# Mutating a minibinder against UPF0235 protein HUU18_09860

The surface this minibinder covers is mostly strands and loops, with nonpolar side chains lying beside lysines and arginine. It belongs to the target, UPF0235 protein HUU18_09860 from Phycisphaerae, and faces the second and third helices of the 91-residue binder. All structures and outcomes here are computed predictions, not assay measurements.

Target sequence: MGDKSGESRGDTRPGGCRIALRVVPGSRRDSIVGWLGERLKVKIAAPPQDGRANQGVIRLLARALGVSEKSVTIINGEHMPEKVVEIAGVDPAWARQRLEGEMSRG

Starting binder: SREESMALFDYLEEQFDEQYELAEKYEEEGDISRQKGALKEMEETVDQMINLINNVKDEDLKEELEARGEDYSKKSIDMFYKFYSKYPDWN

Each mutant is made from the current lead, the best binder so far. Mutated positions always belong to the binder.

## Mutant 1

Problem: What follows from E to D at position 43, G to A at 69, F to N at 80 and Y to W at 81? On the target, E43 meets V24 and K41, G69 grazes L36, F80 touches V24, and Y81 contacts P25, P81 and the V23 backbone.

Solution: The mutant outperforms the start in silico and becomes the current lead. D43 adds a salt bridge to target K43, A69 rests against target L36, and N80 still touches target V24. W81 loses tyrosine's hydrogen bond but spreads across target V23, P25, P48, A53, M80, P81 and K83. Greater burial may help, though no mutation is isolated.

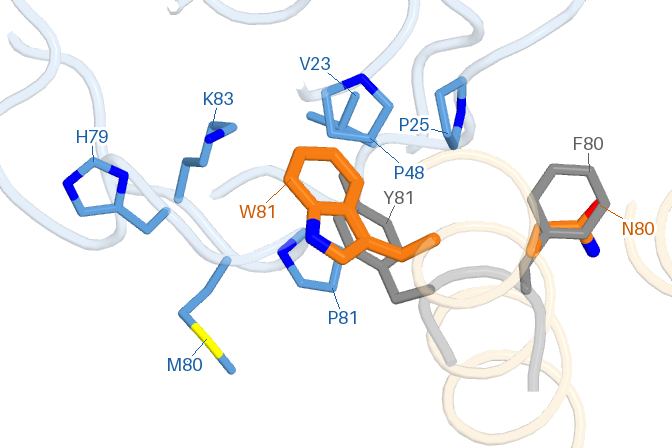
Y to W at 81 and F to N at 80 (old gray, new orange), near target P25, P48 and P81 (blue). Here and below, any dashes link polar atoms that lie close in one sampled model; the text follows the consensus of the predictions, so the two can differ.

## Mutant 2

Problem: Binder Y84, in the third helix, lies against target P25, G26 and P48, with a backbone hydrogen bond to Q49. What does Y to E at position 84 do?

Solution: The score is essentially unchanged, so the lead stays. Glutamate loses the hydrogen bond but touches the other three residues, suggesting that a ring is optional.

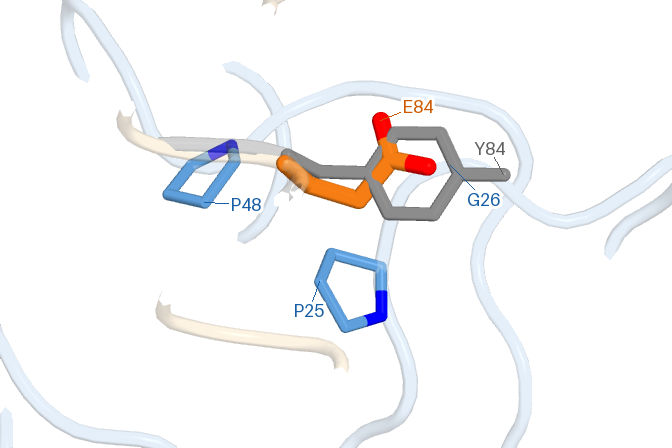
Y to E at 84, beside target P25, G26 and P48.

## Mutant 3

Problem: How does Y to I at position 84 fare on that same patch?

Solution: It is inferior by the score. Isoleucine keeps target P25 and P48 but misses G26, perhaps because its branched side chain lacks reach.

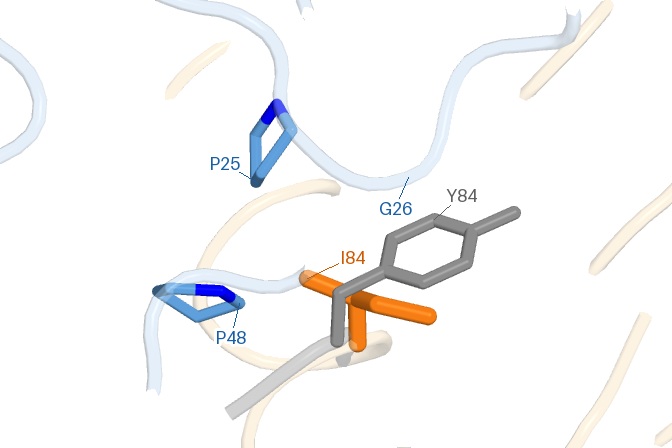
Y to I at 84, beside target P25, G26 and P48.

## Mutant 4

Problem: What about Y to R at position 84, again facing the target's prolines?

Solution: It ties in silico and is not kept. Arginine retains tyrosine's contacts and hydrogen-bonds to the target's G26 backbone. Since either charge is tolerated, shape probably matters more.

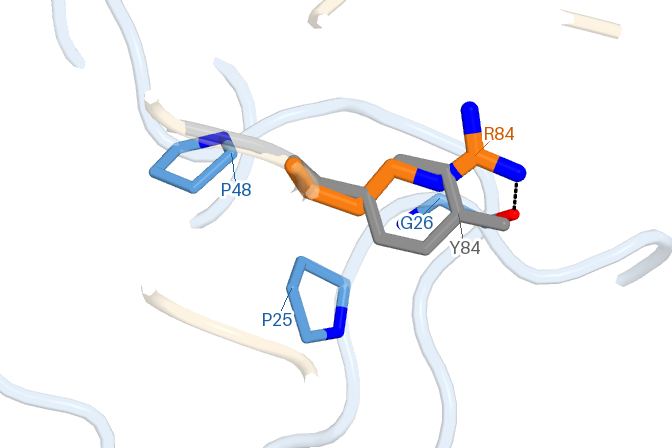
Y to R at 84, beside target P25, G26 and P48.

## Mutant 5

Problem: Binder loop residue P88 touches target P47 and Q49. What comes of P to E at position 88?

Solution: Predicted stability hardly moves, and proline stays. Glutamate keeps both contacts and pairs with target R52, a gain that repulsion from target D50 may cancel.

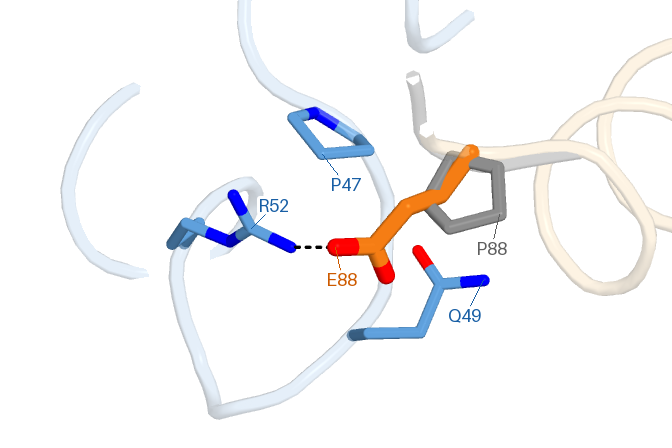
P to E at 88, near target P47, Q49 and R52.

## Mutant 6

Problem: What happens with I to L at position 53, Y to F at 84, S to A at 85 and P to S at 88? Binder I53 grazes target L36, while the others all contact target Q49.

Solution: This combination underperforms in silico. F84 and S88 both lose target Q49, and binder N54 loses its hydrogen bond to the target's W35 backbone. Both ends of the interface may loosen, but the cause is not isolated.

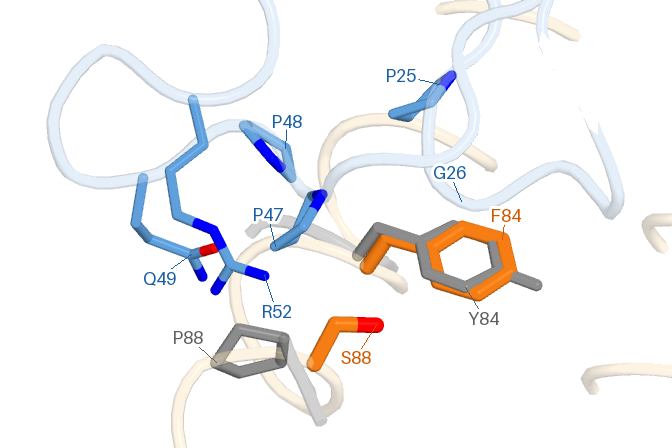
Y to F at 84 and P to S at 88, near target P25, P47 and Q49.

## Mutant 7

Problem: What about D to N at position 17, E to D at 44, D to A at 60 and Y to F at 84? Binder D17 and D60 lack steady target contacts, E44 brushes target K43, and Y84 covers the proline patch.

Solution: The score is about level, leaving the lead in place. D44 gains a salt bridge to target K43, possibly offset as F84 loses target P48 and binder S73 loses its hydrogen bond to target R22.

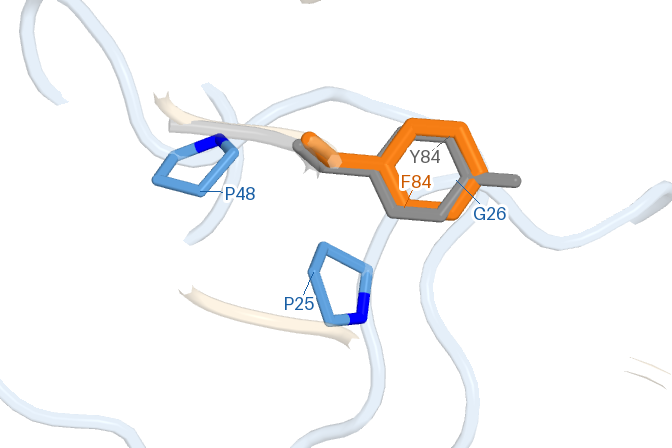
Y to F at 84, beside target P25, G26 and P48.

## Mutant 8

Problem: What results from D to K at position 43, E to Q at 44, I to F at 77 and K to M at 86? Binder D43 pairs with target K41 and K43, and I77 sits against target R22, V24 and P81. The other two only skim the target.

Solution: The mutations are predicted to destabilize the complex severely, and no reliable binding arrangement emerges. Lysine facing lysines is a plausible culprit, as is crowding by phenylalanine.

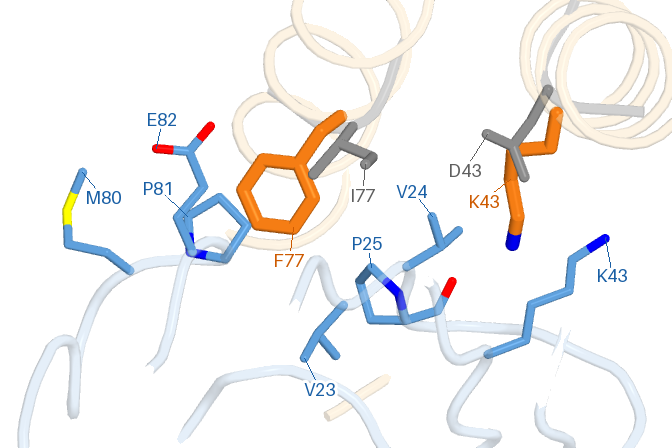
I to F at 77 and D to K at 43, overlaid on the lead's pose near target V24, K43 and P81.

## Mutant 9

Problem: Binder A69, in the third helix, rests on target L36. What does A to M at position 69 do?

Solution: It is far inferior by the score. Methionine still touches L36, but binder D47, N54 and E66 lose target V33, W35 and L36, respectively. The longer side chain probably wedges the surfaces apart.

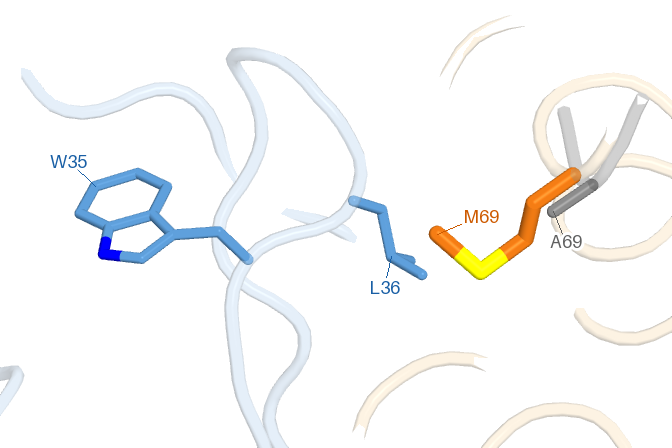
A to M at 69, beside target W35 and L36.

## Mutant 10

Problem: What follows from N to E at position 54, I to W at 77, W to V at 81 and Y to L at 84? Binder N54 bonds to the target's W35 backbone, and the others cover the region around target V24 and P25.

Solution: The mutant underperforms badly in silico and docks differently. E54 approaches target E38, a like charge, while W77 takes over several of W81's partners. Moving the large ring one helical turn may drive the shift.

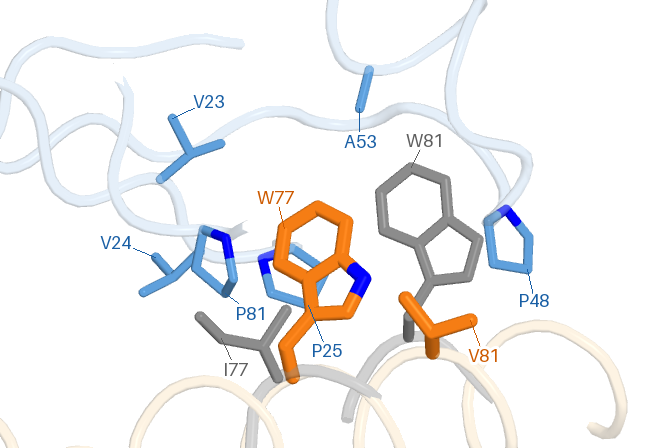
W to V at 81 and I to W at 77, with the lead overlaid, near target V24, P25 and P81.

## Mutant 11

Problem: How does Y to L at position 84 fare alone, against target P25, G26 and P48?

Solution: It is predicted to destabilize the complex. Like isoleucine, leucine loses target G26, which glutamate and arginine retain. Reach appears to count for more than hydrophobicity.

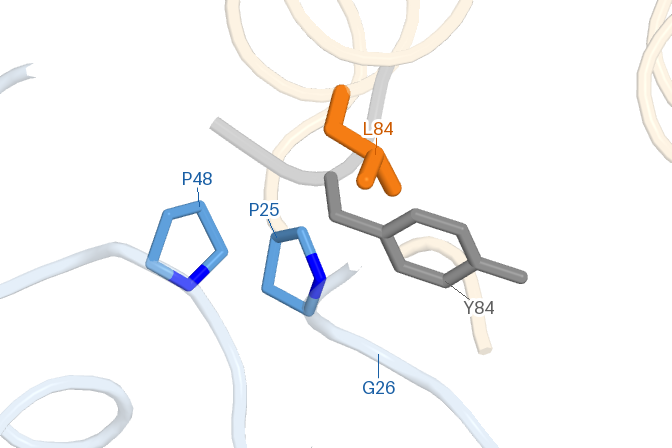
Y to L at 84, beside target P25, G26 and P48.

## Mutant 12

Problem: What comes of D to S at position 47, A to G at 69, E to K at 70 and I to V at 77? Binder D47 pairs with target K41 and K43, and E70 with target R22. A69 and I77 supply nonpolar packing.

Solution: By the score, this mutant is greatly inferior. None of the four positions holds a steady target contact. Removing two acids from opposite a basic surface probably contributes, as may the thinner packing.

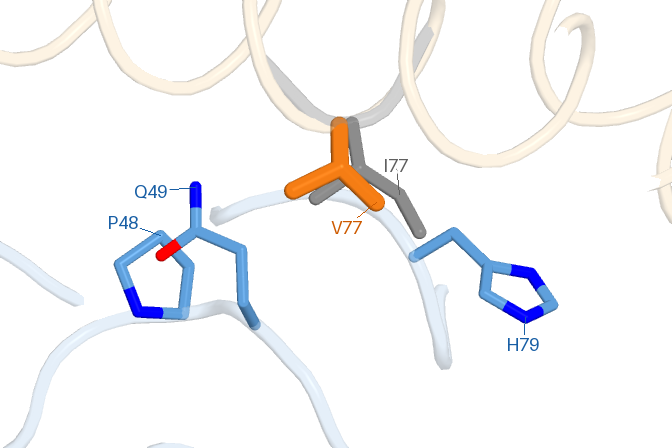
I to V at 77, with the lead overlaid, near target P48, Q49 and H79.

## Mutant 13

Problem: Binder S76, in the third helix, has no consistent target partner. What does S to D at position 76 do?

Solution: It is predicted to stabilize the complex, and the mutant becomes the current lead. D76 forms a salt bridge with target K41, joining binder D43 and D47. Holding that lysine from both helices likely explains the gain.

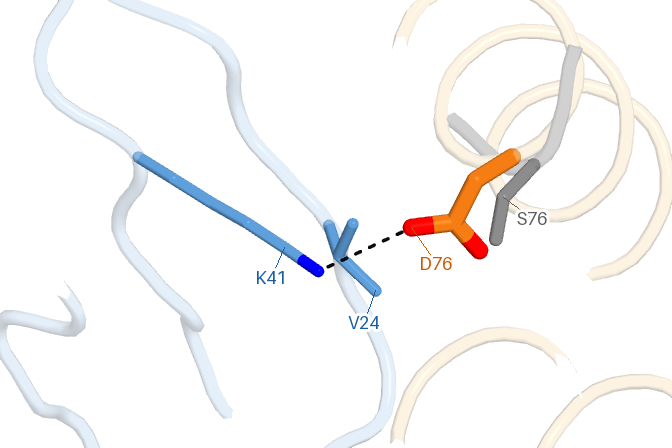
S to D at 76, near target V24 and K41.

## Mutant 14

Problem: What happens with V to W at position 46, D to W at 76, I to Y at 77 and P to L at 88? Binder V46 grazes target K41, D76 pairs with it, I77 touches target R22, P81 and E82, and P88 meets target P47 and Q49.

Solution: In silico it underperforms by a wide margin, and its placement is uncertain. Three bulky rings may overcrowd the interface, and one replaces a paired acid.

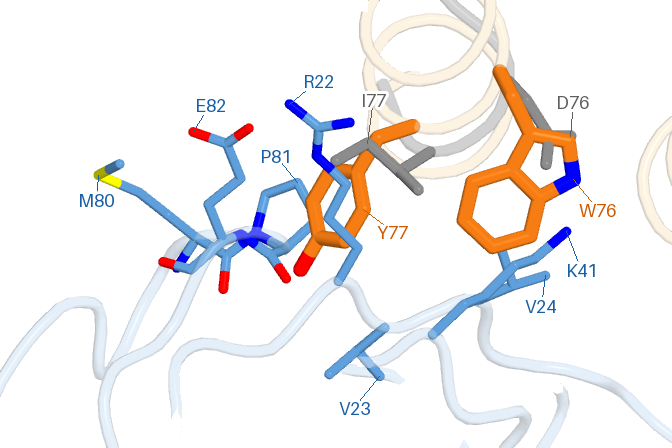
I to Y at 77 and D to W at 76, overlaid on the lead's pose near target R22, K41 and P81.

## Mutant 15

Problem: What about I to Q at position 50, D to V at 76, W to L at 81 and Y to W at 84? Binder I50 covers target V33, G34, L36 and K41, D76 pairs with that lysine, and both aromatics lie on target prolines.

Solution: A large destabilization is predicted, with no dependable model of the complex. The mutations plausibly disturb both nonpolar patches and a salt bridge, though their effects cannot be separated.

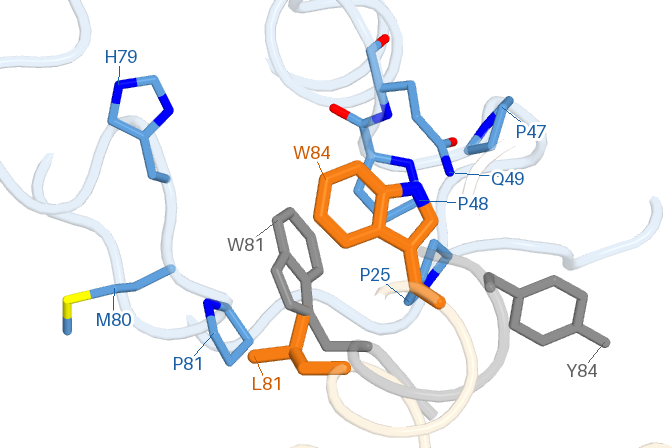
W to L at 81 and Y to W at 84, overlaid on the lead's pose near target P25, P48 and P81.

## Mutant 16

Problem: What does Y to F at position 84 do by itself, against target P25, G26 and P48?

Solution: It roughly matches the current lead in silico and is not adopted. Phenylalanine keeps all three contacts, so the hydroxyl seems dispensable.

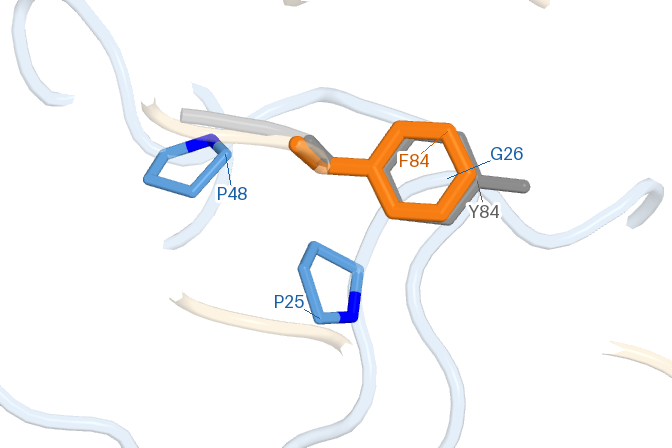
Y to F at 84, beside target P25, G26 and P48.

## Mutant 17

Problem: Binder S85, late in the third helix, makes a backbone hydrogen bond to target Q49. How does S to T at position 85 fare?

Solution: The score barely changes, and serine stays. The bond persists, presumably because it does not depend on the side chain.

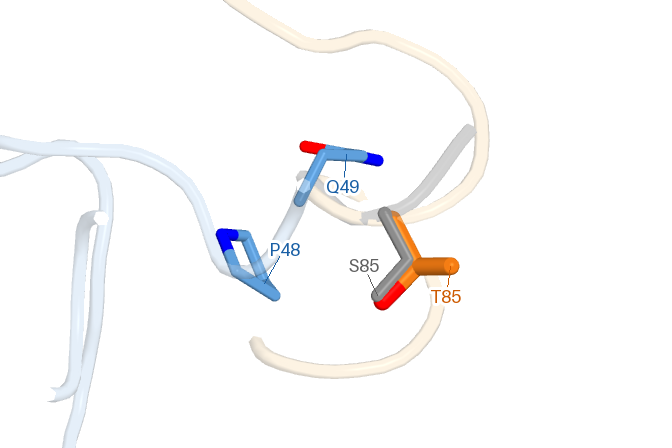
S to T at 85, near target P48 and Q49.

## What does this target want from a binder?

The best design is mutant 13, which carries D43, A69, D76, N80 and W81. It is far superior to the start by the score, and its interface is confidently predicted.

Final binder: SREESMALFDYLEEQFDEQYELAEKYEEEGDISRQKGALKEMDETVDQMINLINNVKDEDLKEELEARAEDYSKKDIDMNWKFYSKYPDWN

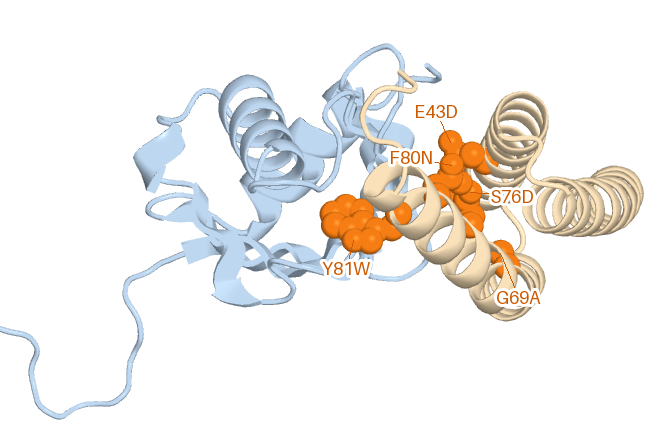
The final complex, with the target pale blue, the binder pale orange and mutated side chains as orange spheres.

The predictions favor acids at binder positions 43, 47 and 76 around target K41 and K43, although only D76 is tested alone. Binder E70 and S73 engage target R22, and N54 bonds to the target's W35 backbone.

For packing, they favor binder I50 and a small alanine at 69 against target L36, isoleucine at 77, and tryptophan at 81 among the target's prolines. Support for I50, I77 and W81 comes from contacts and combined mutations. Position 84 accepts aromatic or charged side chains that reach target G26, while 85 tolerates threonine and 88 glutamate.

The predictions disfavor methionine at 69, leucine or isoleucine at 84, and combinations that remove paired acids or put an aromatic ring at 77.